# Single changes to a minibinder against a Nonomuraea ricin B lectin domain protein

The target was a ricin B lectin domain-containing protein from Nonomuraea.

Target sequence: MSKPKTCLNAISASLVFFAPLPATFAEHNHLSGPITWIQHKSTGRPVVVERSGFCTPTYPDCLKGRGILLSSFAARPSAEVFQVVDAPAPNAIQIRLILPDSPKQFCLDVAGFRTDAGAPVILWECHTGTNQQWRIEEYYKGPNEGIRRLVGVGSDKCLDVRNPSGGIFFPPPDNASIQIWHCFPDRESVWWRHNQDFTFKF

Starting binder sequence: MSDDDRLIEIAGVRPSDLGLDDDDADTFPVFFVTDSEELLVAEARETGELGEPRPVPLEDAPELVREAYEFAKEHELDR

All structures and effects described here were predicted by computation, not determined by experiment.

## The binder's first strand

The first mutant changed E to I at position 9 of the parent, meaning the best design at the time. E9 paired its backbone with target S165 and hydrogen-bonded to the backbone of target G167, I168 and F169. Under this change, predicted binding was much worse. The mutant could not be placed reliably, probably because isoleucine cannot replace a carboxylate's hydrogen bonds.

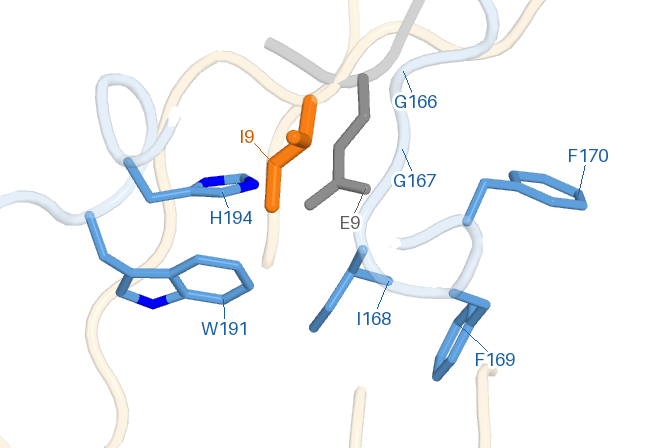
E to I at position 9 beside target G166 to F170, with the old side chain gray, the new one orange and target residues blue. In every panel, a dashed line is a polar contact in that particular model; the text follows the consensus of the predictions, so the two can differ.

The next change was A to E at position 11, where alanine only grazed target W191 and W192. With glutamate, the modelled binder appeared to bind far less tightly. Its position became uncertain, suggesting that a longer, charged side chain fitted poorly here.

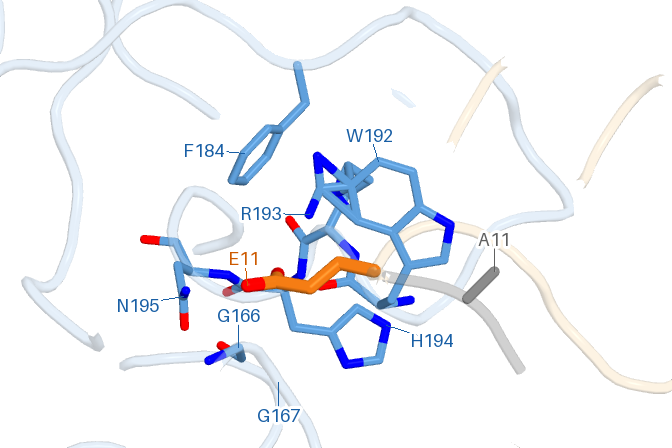
A to E at position 11, overlaid on the parent's pose near target W192 to N195.

Binder I10 hydrogen-bonded to target W192 through its backbone. Changing I to F at position 10 loosened the predicted hold. No dependable complex emerged. Phenylalanine offers the same backbone groups, so its ring may have disturbed the strand's packing.

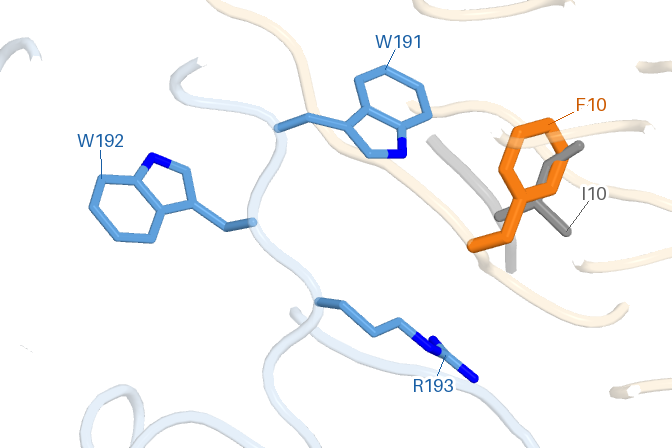
I to F at position 10, with target W191, W192 and R193.

Another mutant changed A to W at position 11, the site lightly touching target W191 and W192. The swap gave a far weaker binder in the prediction, with no well-defined placement. Since a large aromatic residue fared as poorly as glutamate, lack of room was a likelier cause than charge alone.

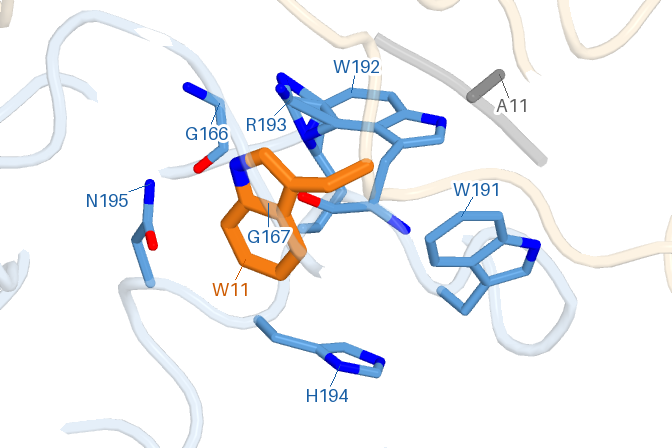
A to W at position 11, overlaid on the parent's pose near target W191 to N195.

## Around target W191 and the neighboring loops

In the binder's helix, L64 rested against target R187 and V190. Following a change of L to A at position 64, predicted binding was enhanced, and this mutant became the parent. A64 contacted target W191 instead. The shorter side chain probably let the helix settle against the tryptophan ring.

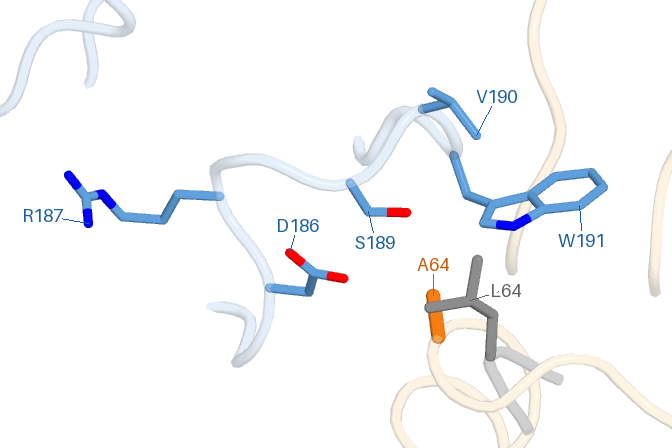
L to A at position 64, with target R187, V190 and W191.

In this parent, binder A11 lay against target W191. Under a change of A to R at position 11, computed binding was much worse, and the binding mode was unresolved. Acidic, aromatic and basic replacements had now all scored poorly, which pointed to size as the shared problem.

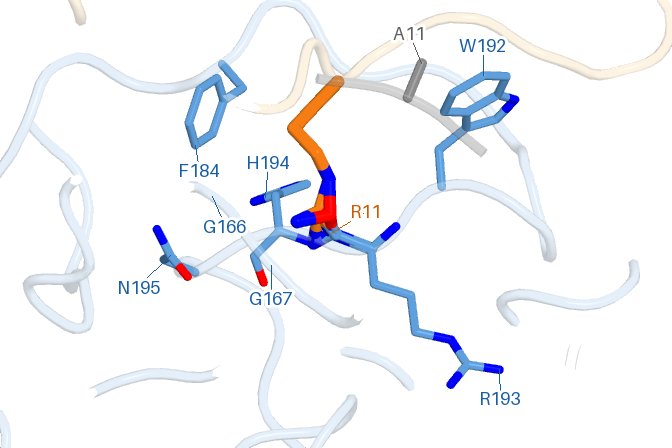
A to R at position 11, near target G166, G167 and W192 to N195.

On the binder's second strand, F28 contacted target F169. With F to M at position 28, the binder was predicted to bind far less tightly and had no reliable orientation. Flexible methionine may have been a poor substitute for a flat ring, either against F169 or within the binder's fold.

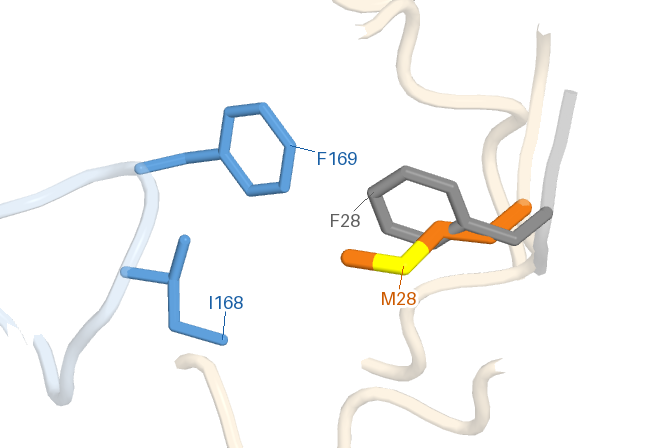
F to M at position 28, overlaid on the parent's pose beside target I168 and F169.

Binder G12 formed a backbone hydrogen bond with target W192. Changing G to A at position 12 left the computed hold about the same, and the parent was retained. The backbone bond moved to W191, and binder L7 lost contact with target F170. A methyl group seemed tolerable but added no benefit.

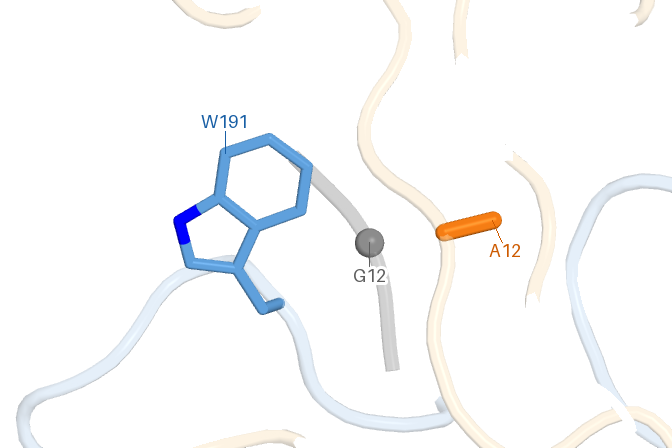
G to A at position 12, with target W191.

Binder V13, in the adjoining loop, lay against target V190, W191 and W192. Swapping V to I at position 13 gave predicted binding much like the parent's, so the change was not kept. I13 merely brushed V190 and W192. The similar chemistry may explain the tolerance, although the contacts had thinned.

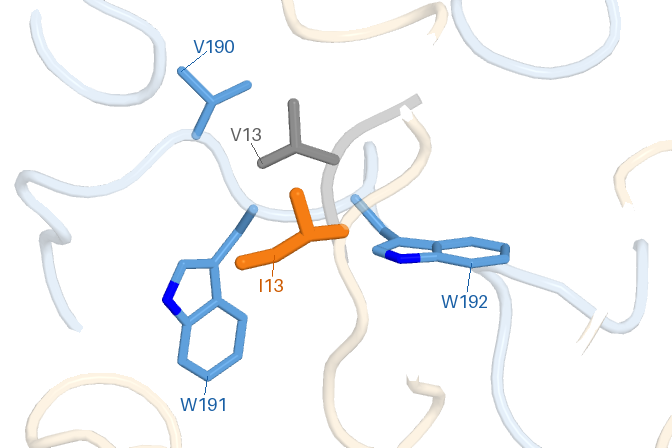
V to I at position 13, with target V190, W191 and W192.

Binder P29 had no consistent contact with the target. Following a change of P to I at position 29, modelled binding was sharply reduced. I29 also made no lasting contact, but binder A11 and V13 left target W191, and V13 also left V190. Binder F28 reached W191, and binder R6 met target P164. Proline restricts the backbone, so its removal may have rearranged the interface indirectly.

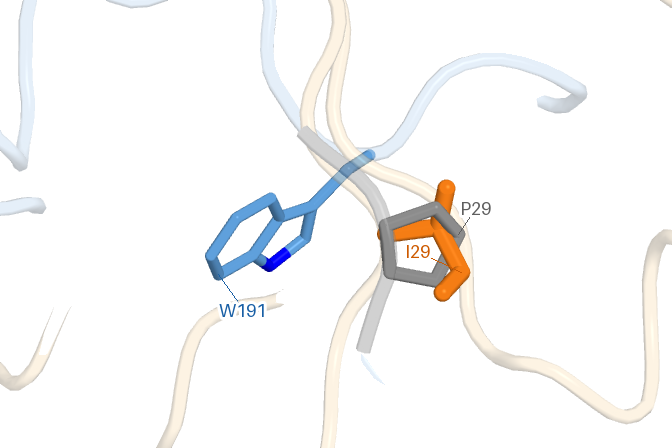
P to I at position 29, with target W191.

Binder I8 only skimmed target P164 and S165. Under a change of I to E at position 8, predicted binding was worse. E8 remained marginal, also grazing target G166, while binder V65 lost target W191 and binder R79 lost P164. Isoleucine favors strands and may have helped hold the surrounding structure in place.

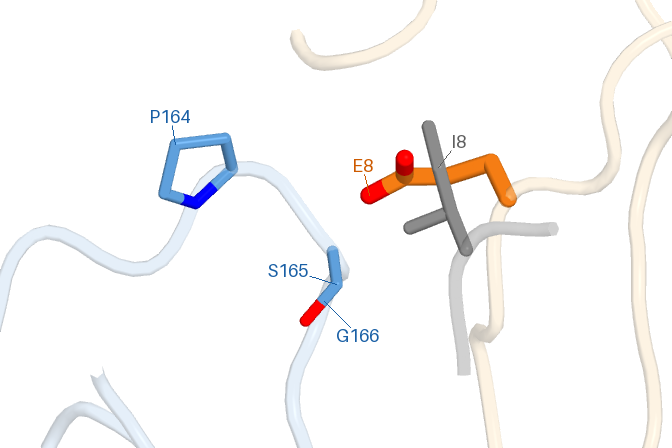
I to E at position 8, with target P164, S165 and G166.

The next mutant changed A to I at position 64, where alanine sat against target W191. With isoleucine, the modelled binder appeared to bind less tightly. I64 touched target S189 instead, and binder L18 lost target P143. Both leucine and isoleucine thus trailed alanine, consistent with a close approach to W191 requiring a small residue.

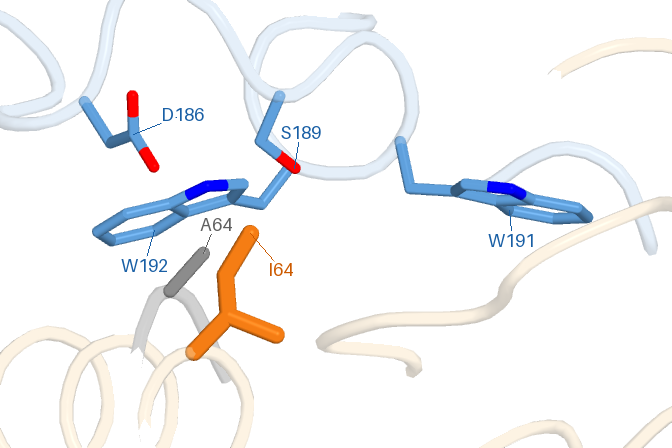
A to I at position 64, with target S189, W191 and W192.

## Target W181 to P185 and the S165 loop

Binder F71 extended from the helix across target H182, C183, F184 and P185. Changing F to I at position 71 greatly loosened the predicted hold. The complex could not be modelled with confidence. A smaller, branched side chain probably could not cover the surface that the ring had spanned.

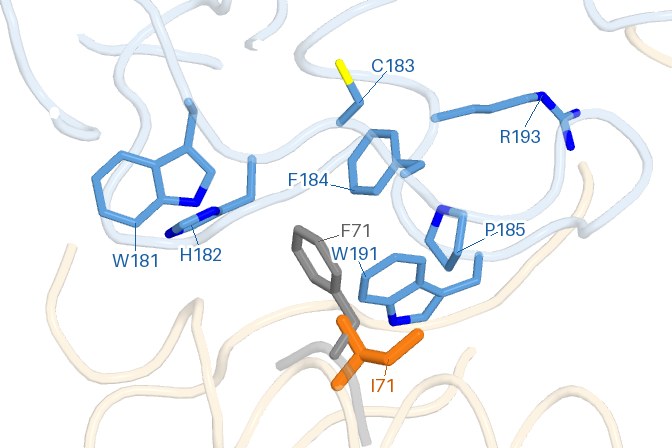
F to I at position 71, with target W181 to P185.

One helical turn along, binder H75 touched and hydrogen-bonded to target H182. Swapping H to Y at position 75 left expected binding close to the parent's, and the change was not adopted. Y75 leaned on target W181 and H182 without the hydrogen bond, and binder L18 lost target P143. Added aromatic contact may have offset these losses.

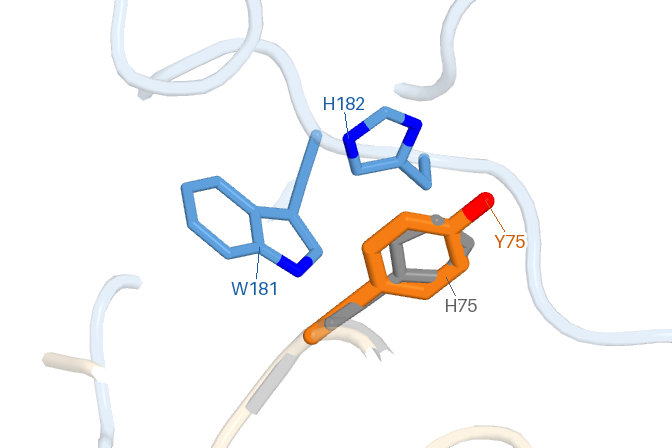
H to Y at position 75, with target W181 and H182.

Binder E9 lay along target G166 to F169, hydrogen-bonding to the backbone of I168 and F169 and pairing with S165. Following a change of E to A at position 9, predicted binding was greatly reduced. A9 kept only the backbone bond to S165, and binder F31, A64 and V65 all lost target W191. Together with the isoleucine result, this suggested that the carboxylate anchored the loop and helped position the wider interface.

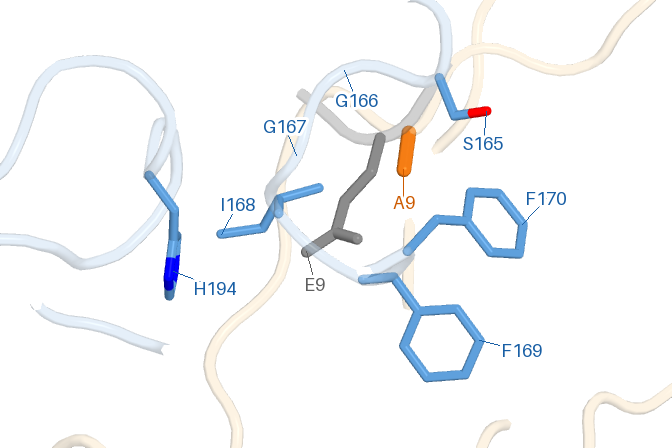
E to A at position 9, with target S165 to F170.

At the binder's C terminus, R79 formed a salt bridge with target D160 and contacted target P164 and W181. Under a change of R to Y at position 79, predicted binding was much better, and this mutant became the parent. Y79 gave up the salt bridge but nestled against target R162, P164 and W181 and hydrogen-bonded to Q179.

Elsewhere, binder E9 gained contact with target S165 and F170 and a backbone bond to R193, while losing G167. Binder L7 lost F170, and binder V30 loosened from target F169. A rigid ring with a polar tip probably suited the site better than a flexible charge, though the distant shifts may also have contributed.

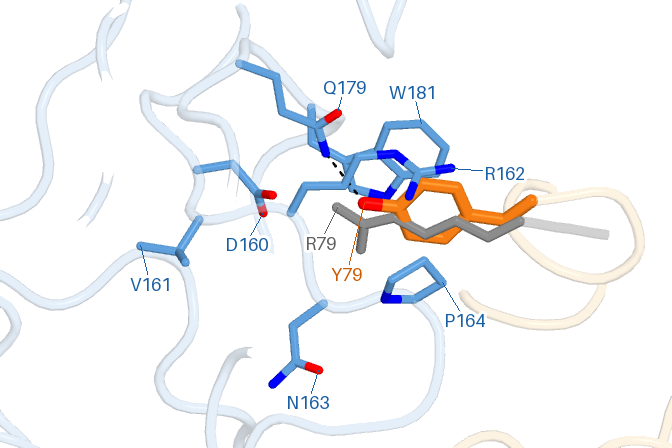
R to Y at position 79, with target D160, R162, P164, Q179 and W181.

## The patch at target F169

On the binder's third strand, A44 sat against target F169. With A to L at position 44, the binder was predicted to bind far less tightly. L44 hardly reached F169. Binder R14 and D17 lost their hydrogen bonds to target I168 and H194, respectively, and binder E9 lost side-by-side contact with target S165. The added bulk probably displaced the loop.

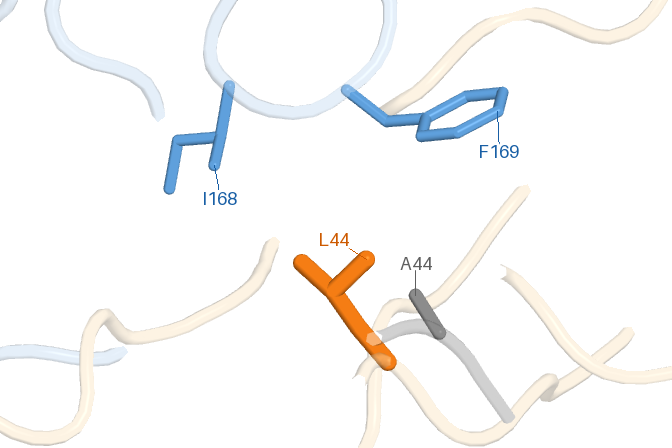
A to L at position 44, with target I168 and F169.

Binder V30 now made only glancing contact with target I168 and F169. Changing V to S at position 30 made the computed hold much looser and left the binder's placement uncertain. Such slight contacts did not explain the drop. Small, polar serine may have destabilized the strand or left a hydrophobic gap.

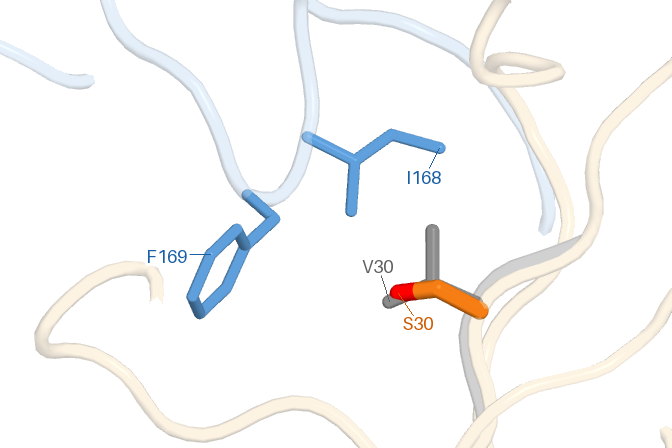
V to S at position 30, overlaid on the parent's pose beside target I168 and F169.

## What the predictions favored

The best design combined L to A at position 64 with R to Y at position 79. Its interface was modelled with confidence, and its predicted binding was far better than that of the starting binder.

Final binder sequence: MSDDDRLIEIAGVRPSDLGLDDDDADTFPVFFVTDSEELLVAEARETGELGEPRPVPLEDAPEAVREAYEFAKEHELDY

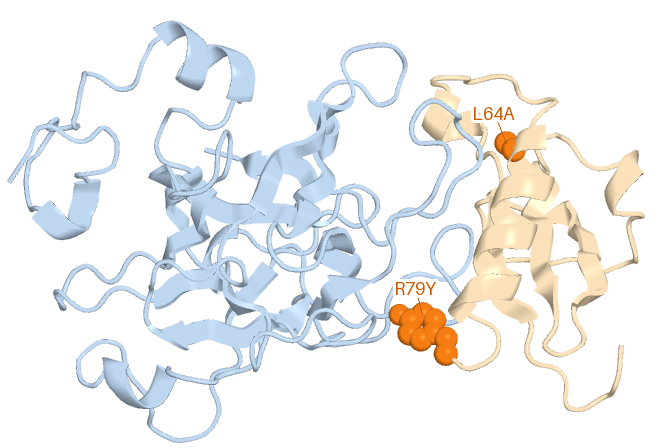
The final complex, with the target pale blue, the binder pale orange and the changed side chains at positions 64 and 79 as orange spheres.

The predictions favored a glutamate at binder position 9 to hydrogen-bond with the target backbone around I168 to F170. They favored aromatic rings at position 71, across target H182 to P185, and at position 79, where tyrosine met target P164, Q179 and W181. Alanine was preferred at positions 11 and 64 against target W191, and at position 44 against target F169.

Binder I8, I10, F28, P29 and V30 were best retained, possibly as structural supports, while positions 12, 13 and 75 tolerated the changes tried without gain. The models argued against enlarging the three alanines, removing the carboxylate at position 9 or the ring at position 71, and treating a residue as dispensable because it made little contact with the target.